The target is an anti-sigma factor antagonist from Eubacteriales: MENNTTISIAKDFTVDEVAVFRLEINKLIEKGQRNFTFDFSKCDFIDSTGLGALVAIYKKCVEKSGTIKLKALKPEVEKLFKLTRLDKVFEINP

The starting binder is a nanobody, numbered sequentially along its chain: EVQLVESGGGLVQPGGSLRLSCAASGFTSSSDLDGWFRQAPGQEREFVAAIDYSGDFADYSDSAEGRFTISRDNAKNTVYLQMNSLKPEDTGVYFCARLQPRGPYSYRAVWGQGTQVTVSS

This is the structural model for those sequences.
Amino acid sequence: MENNTTISIAKDFTVDEVAVFRLEINKLIEKGQRNFTFDFSKCDFIDSTGLGALVAIYKKCVEKSGTIKLKALKPEVEKLFKLTRLDKVFEINP
Amino acid sequence: EVQLVESGGGLVQPGGSLRLSCAASGFTSSSDLDGWFRQAPGQEREFVAAIDYSGDFADYSDSAEGRFTISRDNAKNTVYLQMNSLKPEDTGVYFCARLQPRGPYSYRAVWGQGTQVTVSS
């Protein structure tokens, strides 16, 4: 597998977390990072604002020929990805 | 301890421009981030733009990209949002936020009181 950057997703991933997340990932992309793994092992809750942030980052990453992988989604969070069909967009691993 | 006061809102016609200011008082760390959010009645507060302390890195929502510009003047401890080509959909209360780090990828938001932007003919 290629080298990539692993980012831990906060316990709650909502409006309070979105601005920091978007800005920090954009900084890494500008520095040349292209491949990201988002670790959801600590994430208990994500809402539409949080999902929107992930989609926005996905689009930017793909524009730069990069990749995004998600891992360790808890059952409640995984259910939201399935309901929104985002499980068909993102590669999700244990 | 830090307080944020927004200003510059108002009533403007579609296609118009406004410049919002967020004056901060209190301590500012070079690790702090600043952002603009907005909220229409009955809606959740949504992200508009964010900028880092240096001013070198900014991010925008899809609806803001190409029309809005976030900037900062650290000497005045002030963050700005220049809004051009305003649309009725931009109507709402605009809040600035100071995002203070508590650890890696962990922060606290301090919110201003908001300034009303109304775009209608």

Every structure and change in binding described here is predicted, not measured.

Problem: In the binder's CDR3 loop, Tyr105 rests on target Ile7 and Glu24, and Tyr107 on target Val20. How would Tyr105Gln/Tyr107Asn change the interaction?

Solution: It is predicted to strengthen it, and this variant becomes the baseline. Neither new residue makes much contact, but the binder shifts, and its Arg102 reaches target Val20, Glu24 and the Ser8 backbone. Removing the rings may make room for that arginine.

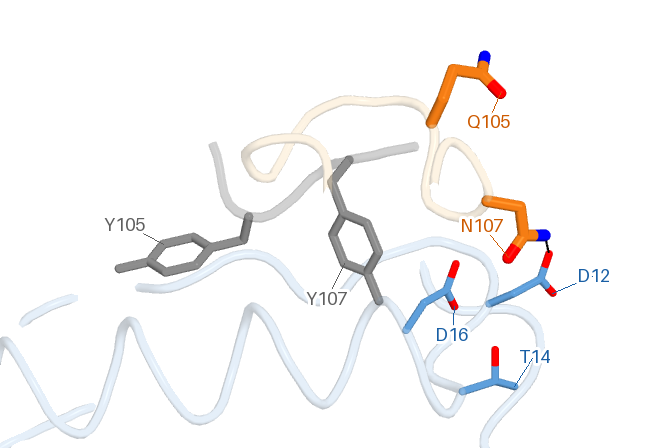
Tyr105Gln/Tyr107Asn is overlaid on the new pose, with old side chains gray, new ones orange, and target Asp12, Thr14 and Asp16 blue. Throughout, dashed lines are the polar contacts of just the one model drawn; the text counts only contacts that most of the models share.

Problem: Binder Arg102 also forms a salt bridge with target Glu24, while Gln100 and Ser106 only graze the target. What is the expected outcome of Gln100Glu/Arg102Ile/Ser106Arg?

Solution: Probably diminished binding, so the baseline stays. The binder moves, and none of the new residues holds a contact. Losing the arginine's interactions is a plausible cause.

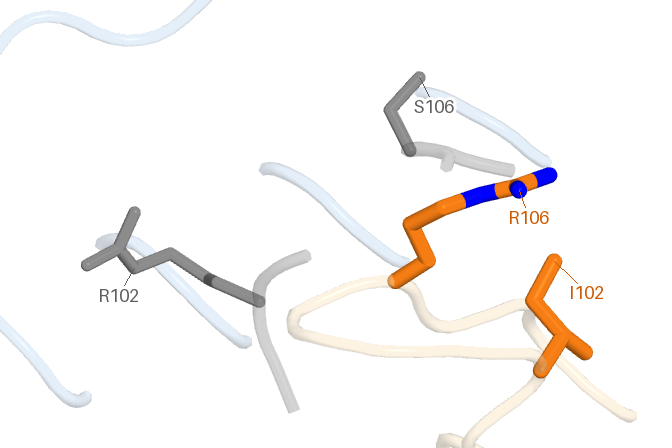
Arg102Ile and Ser106Arg are shown with no target residue near enough to draw.

Problem: Binder Asn107 brushes target Asp12 and Asp16. Does Asn107Tyr leave binding unchanged?

Solution: No, predicted binding goes down. The tyrosine regains target Val20, but binder Arg102 loses its packing there and its hydrogen bond to target Ser8, suggesting that the two side chains compete.

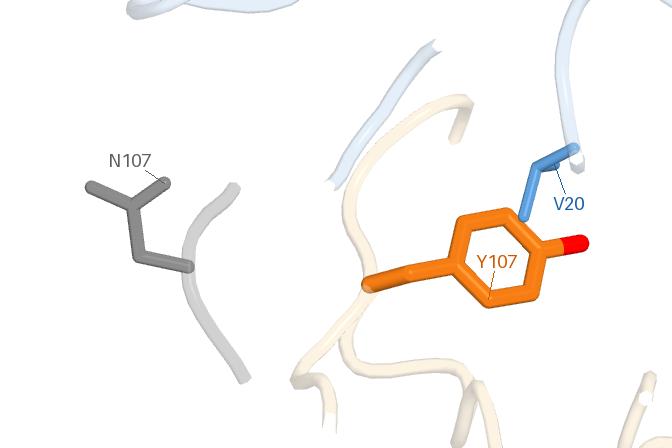
Asn107Tyr appears beside target Val20.

Problem: Leu33, in the binder's CDR1, lies against target Val20 and Leu23. Is Leu33Tyr bad news for binding?

Solution: No, good news: predicted binding rises, and this becomes the baseline. Tyr33 keeps both contacts and adds packing and a hydrogen bond with target Glu24. A ring tipped with a hydroxyl seems to suit this hydrophobic patch with its acidic edge.

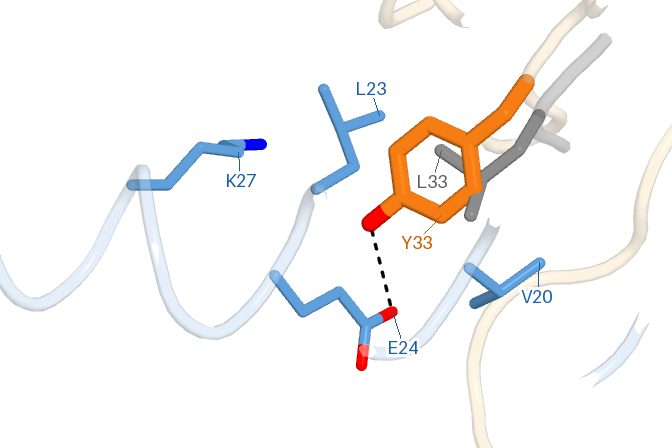
Leu33Tyr is drawn with target Val20, Leu23, Glu24 and Lys27.

Problem: Binder Leu99 sits on target Val20, Pro101 skims the same helix, and Arg102 engages target Ser8, Val20, Phe21 and Glu24. What is the consequence of Leu99Tyr/Pro101Val/Arg102Tyr?

Solution: Essentially unaltered binding is predicted, and the baseline stands. Binder positions 101 and 102 disengage, while Tyr99 meets target Asp16, Ala19 and Val20 and hydrogen-bonds to the Val15 backbone. Gains and losses may cancel.

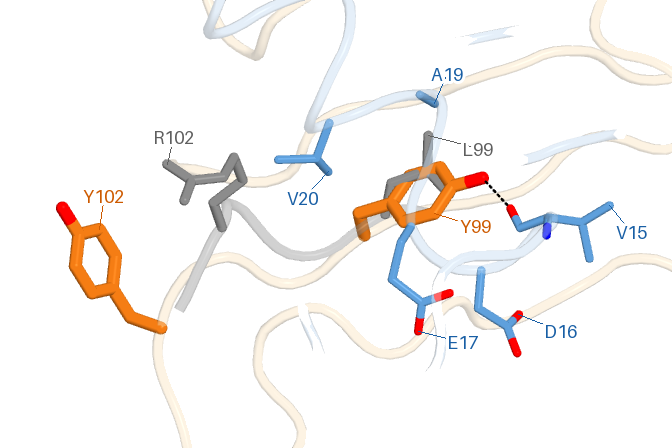
Leu99Tyr and Arg102Tyr are shown with target Val15, Asp16, Ala19 and Val20.

Problem: Asp59, in the binder's CDR2, forms a salt bridge with target Arg22 and a hydrogen bond with target Asn26; binder Gln100 grazes target Val20. How would Asp59Glu/Gln100Met change the interaction?

Solution: It is predicted to weaken it. Both positions keep their partners, so the contacts do not explain the loss.

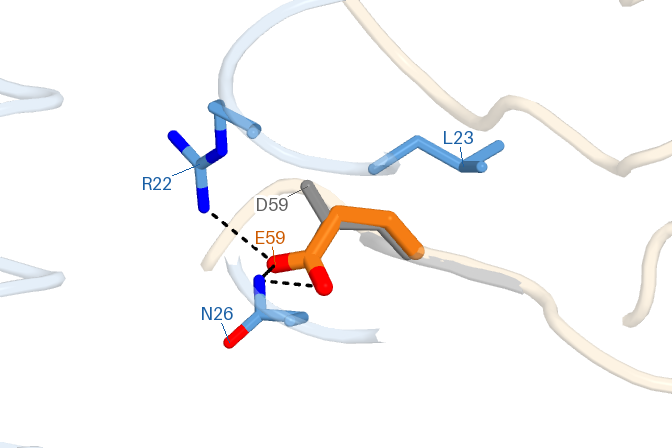
Asp59Glu appears with target Arg22, Leu23 and Asn26.

Problem: Binder Ile51 just reaches target Leu23, Phe57 leans on target Lys27, and Ala109 on target Asp16. What is the expected outcome of Ile51Phe/Phe57Trp/Ala109Tyr?

Solution: Probably much diminished binding, and no reliable pose emerges. Three larger side chains may crowd the interface or strain the nanobody, but none can be singled out.

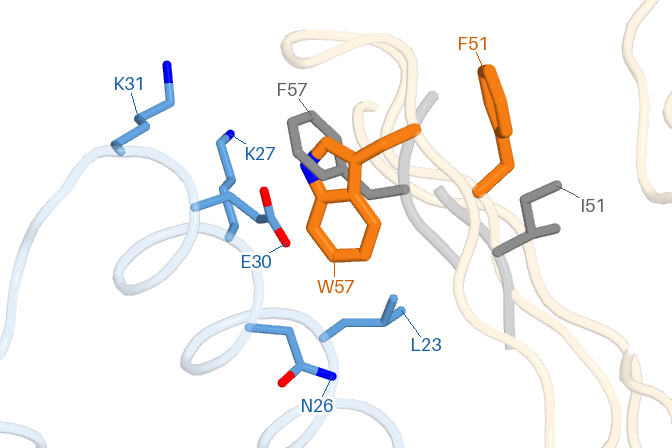
Ile51Phe and Phe57Trp are drawn with target Leu23, Asn26, Lys27 and Glu30.

Problem: Binder Asp59 touches target Leu23 while pairing with target Arg22 and Asn26. Does Asp59Phe leave binding unchanged?

Solution: No, computed binding falls sharply. The ring lies against target Leu23 and Asn26 but makes neither polar bond, and binder Phe47 and Tyr60 also lose hold of target Arg22. The carboxylate probably anchors this whole cluster.

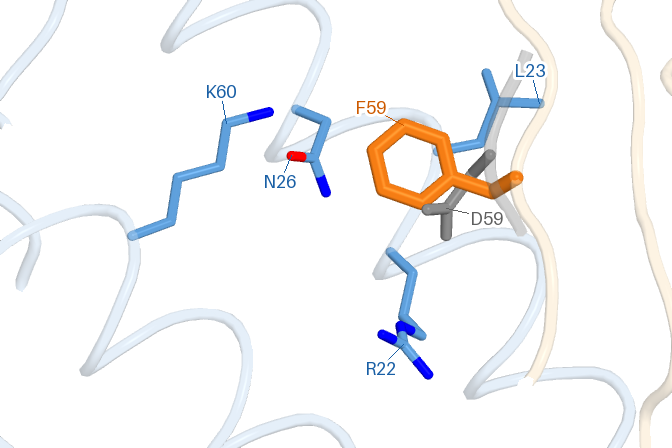
Asp59Phe is shown with target Arg22, Leu23, Asn26 and Lys60.

Problem: Binder Tyr33 hydrogen-bonds to target Glu24, and Gln100 lightly touches target Val20. Is Tyr33Phe/Gln100Glu bad news?

Solution: Yes, predicted binding suffers badly, and the binder cannot be placed with confidence. The missing hydroxyl or the added negative charge near an acidic helix could each contribute.

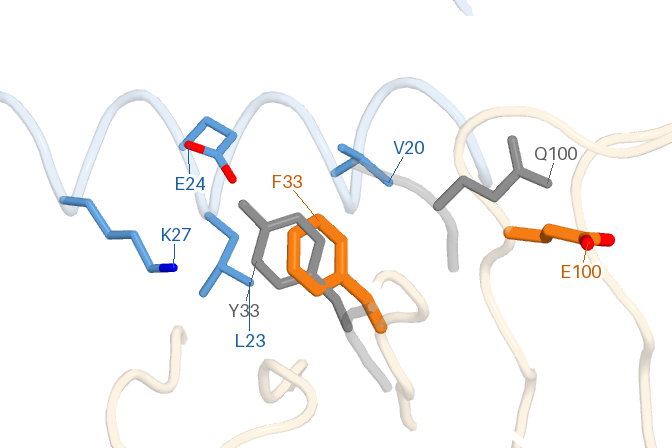
Tyr33Phe/Gln100Glu appears with target Val20, Leu23, Glu24 and Lys27.

Problem: The baseline still links target Arg22 and Asn26 through binder Asp59. What does Asp59Gly mean for binding?

Solution: Greatly reduced binding is predicted, with no trustworthy pose. Since both glycine and phenylalanine fare poorly, losing the aspartate's polar bonds is a likelier explanation than bulk.

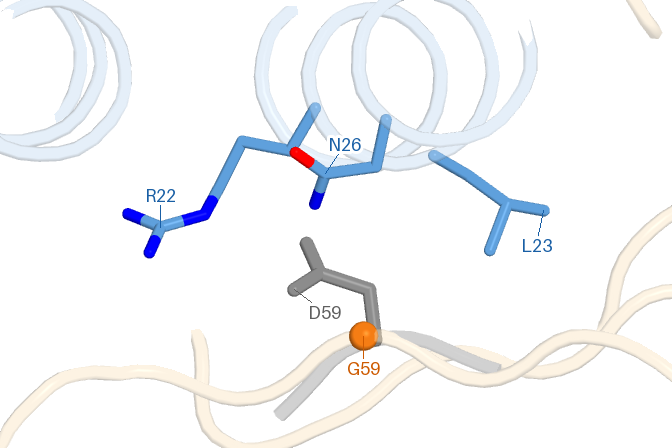
Asp59Gly is drawn with target Arg22, Leu23 and Asn26.

Problem: Binder Gln100 skims target Val20, while Gln105 and Asn107 have no lasting partners. How would Gln100Arg/Gln105Tyr/Asn107Tyr change the interaction?

Solution: It is expected to weaken it. Arg100 finds no partner, Tyr105 covers target Ile7, Phe21 and Glu24, and Tyr107 meets target Val20. Binder Arg102 loses hydrogen bonds to target Ser8 and Glu24, so the rings may again be displacing it.

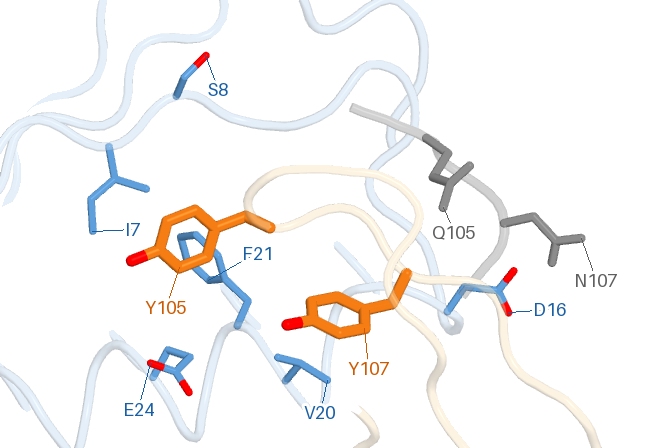
Gln105Tyr and Asn107Tyr are shown with target Ile7, Val20, Phe21 and Glu24.

Problem: Binder Tyr33 bonds to target Glu24, and Asp52, in CDR2, forms a salt bridge with target Lys27. What is the expected outcome of Tyr33Phe/Asp52Ala?

Solution: Probably far weaker binding, with the pose left uncertain. Removing two polar links to the same helix may be too costly, though their shares cannot be separated.

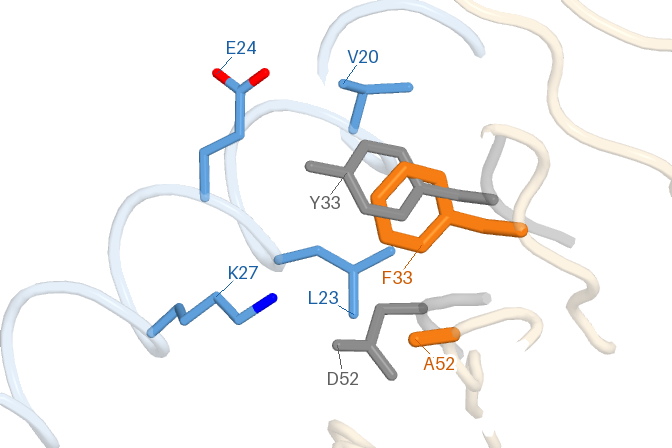
Tyr33Phe/Asp52Ala appears with target Val20, Leu23, Glu24 and Lys27.

Problem: Binder Tyr33 covers target Val20, Leu23 and Glu24, Phe57 meets target Lys27, and Leu99 meets target Val20. Does Tyr33Phe/Phe57Trp/Leu99Val leave binding unchanged?

Solution: No, modelled binding drops steeply. All three still touch the target, but the binder shifts, Phe33 trades target Val20 for Lys27, and framework Phe37 and Phe47 lose contacts. That loosened framework grip may account for the drop.

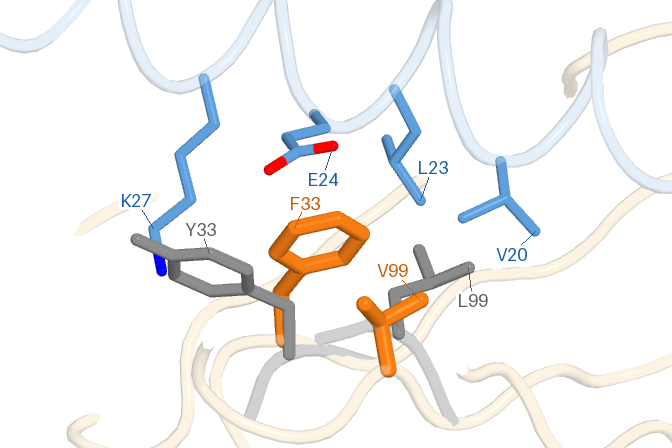
Tyr33Phe and Leu99Val are drawn with target Val20, Leu23, Glu24 and Lys27.

Problem: With binder Tyr33 spanning target Val20, Leu23 and Glu24, and Phe57 against target Lys27, is Tyr33Gly/Phe57Tyr bad news?

Solution: No, the prediction is roughly neutral, and the baseline is kept. Gly33 holds no contact, but Tyr57 adds target Glu30, and framework Glu44 and Arg45 hydrogen-bond to target Ser48 and Thr49. These gains may compensate, so Tyr33 appears useful without being indispensable.

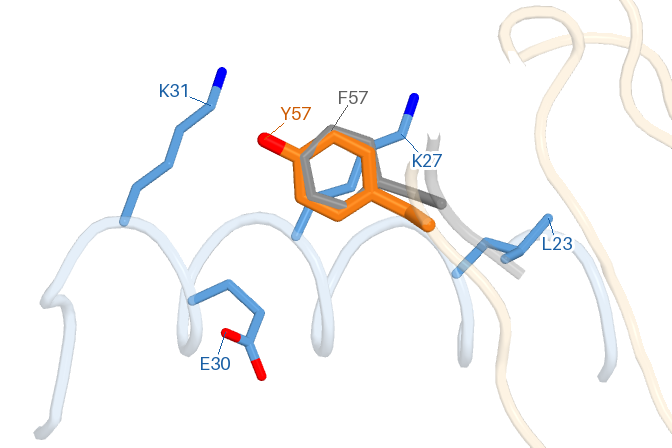
Phe57Tyr is shown with target Leu23, Lys27, Glu30 and Lys31.

Problem: Binder Ser31 has no steady partner, Arg108 grazes target Asp16, and Arg102 bonds to target Ser8 and Glu24. What is the consequence of Ser31Thr/Arg102Val/Arg108Lys?

Solution: Greatly reduced binding is predicted. Thr31 and Lys108 remain peripheral. Val102 preserves the packing on target Val20, Phe21 and Glu24 but lacks the salt bridge and the bond to Ser8, which may be the main cost.

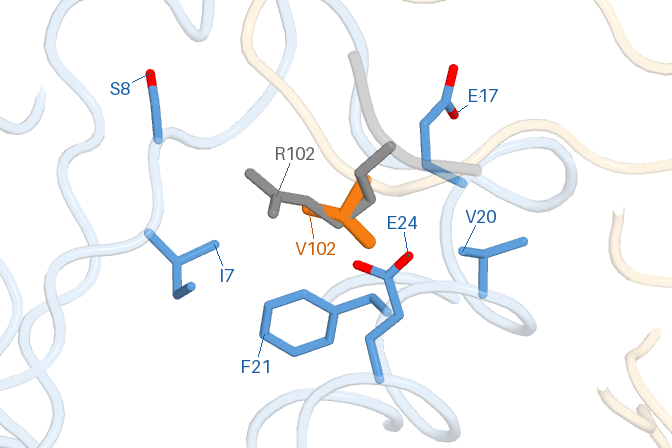
Arg102Val appears with target Ser8, Val20, Phe21 and Glu24.

Problem: Binder Asp52 pairs with target Lys27, while binder Gln105 and Asn107 remain unengaged. How would Asp52Thr/Gln105Asn/Asn107Tyr change the interaction?

Solution: It is predicted to strengthen it greatly, making this the baseline. Thr52 settles on target Leu23, Asn105 takes over the bond to the target's Ser8 backbone from binder Arg102, and Tyr107 covers target Val20 while its backbone bonds to target Glu17. Asn107Tyr alone is unfavorable in an earlier baseline, so its value probably depends on its companions.

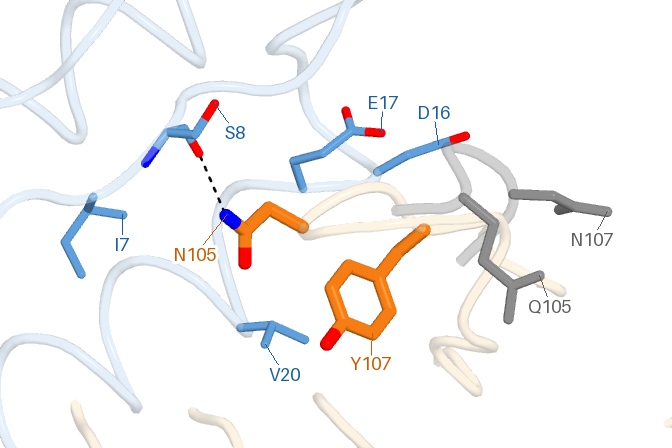
Gln105Asn and Asn107Tyr are drawn with target Ser8, Glu17 and Val20.

Problem: Binder Arg102 now forms a salt bridge with target Glu17, and Asn105 holds the target's Ser8 backbone. What is the expected outcome of Arg102Leu/Asn105His?

Solution: Probably much diminished binding. Leu102 disengages, His105 rests on target Ile7, and binder Tyr107 loses its bond to target Glu17. The new packing apparently cannot replace this polar network.

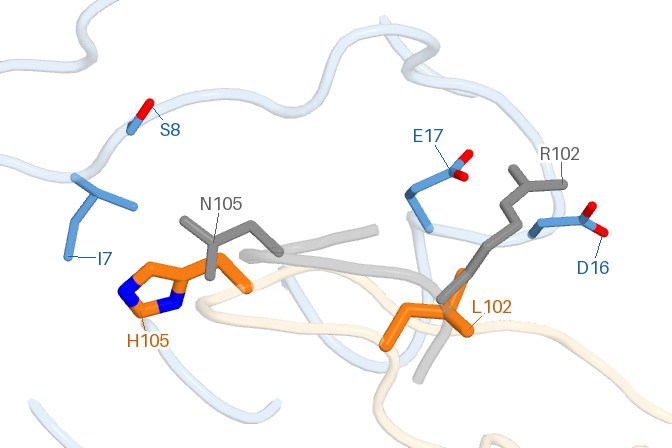
Arg102Leu/Asn105His is shown with target Ile7, Ser8, Asp16 and Glu17.

The best design overall, predicted to bind far better than the start, differs from it by Leu33Tyr/Asp52Thr/Tyr105Asn: EVQLVESGGGLVQPGGSLRLSCAASGFTSSSDYDGWFRQAPGQEREFVAAITYSGDFADYSDSAEGRFTISRDNAKNTVYLQMNSLKPEDTGVYFCARLQPRGPNSYRAVWGQGTQVTVSS

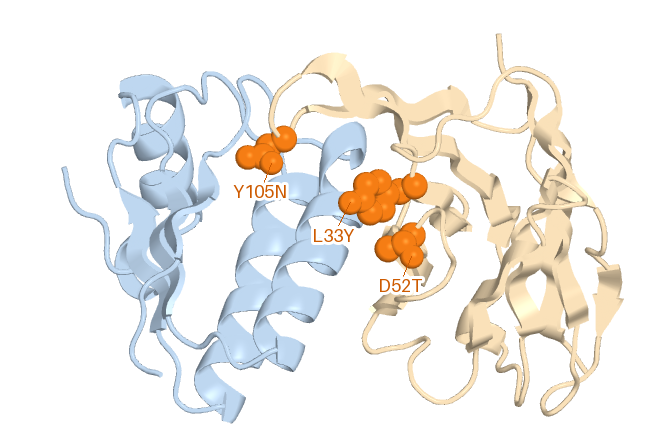
The final complex shows the target in pale blue, the binder in pale orange, and side chains that differ from the start as orange spheres.

The predictions favor a binder that covers the target's hydrophobic Val15, Ala19, Val20 and Leu23, here using Phe37, Phe47, Phe57, Leu99 and Tyr107, and surrounds that patch with polar bonds. The clearest preference is for aspartate at binder position 59, facing target Arg22 and Asn26. Tyrosine at binder position 33 helps, apparently by combining packing with a bond to target Glu24. Binder Thr52, Asn105 and Tyr107 are favored as a set, alongside an arginine at 102 that can reach a target glutamate.

The predictions argue against removing the charge at binder position 59, placing an aliphatic residue at 102, or adding CDR3 rings that displace polar bonds without replacing them. Phenylalanine at 33 and tryptophan at 57 also deserve caution: every variant carrying either fares much worse, although neither is tested alone.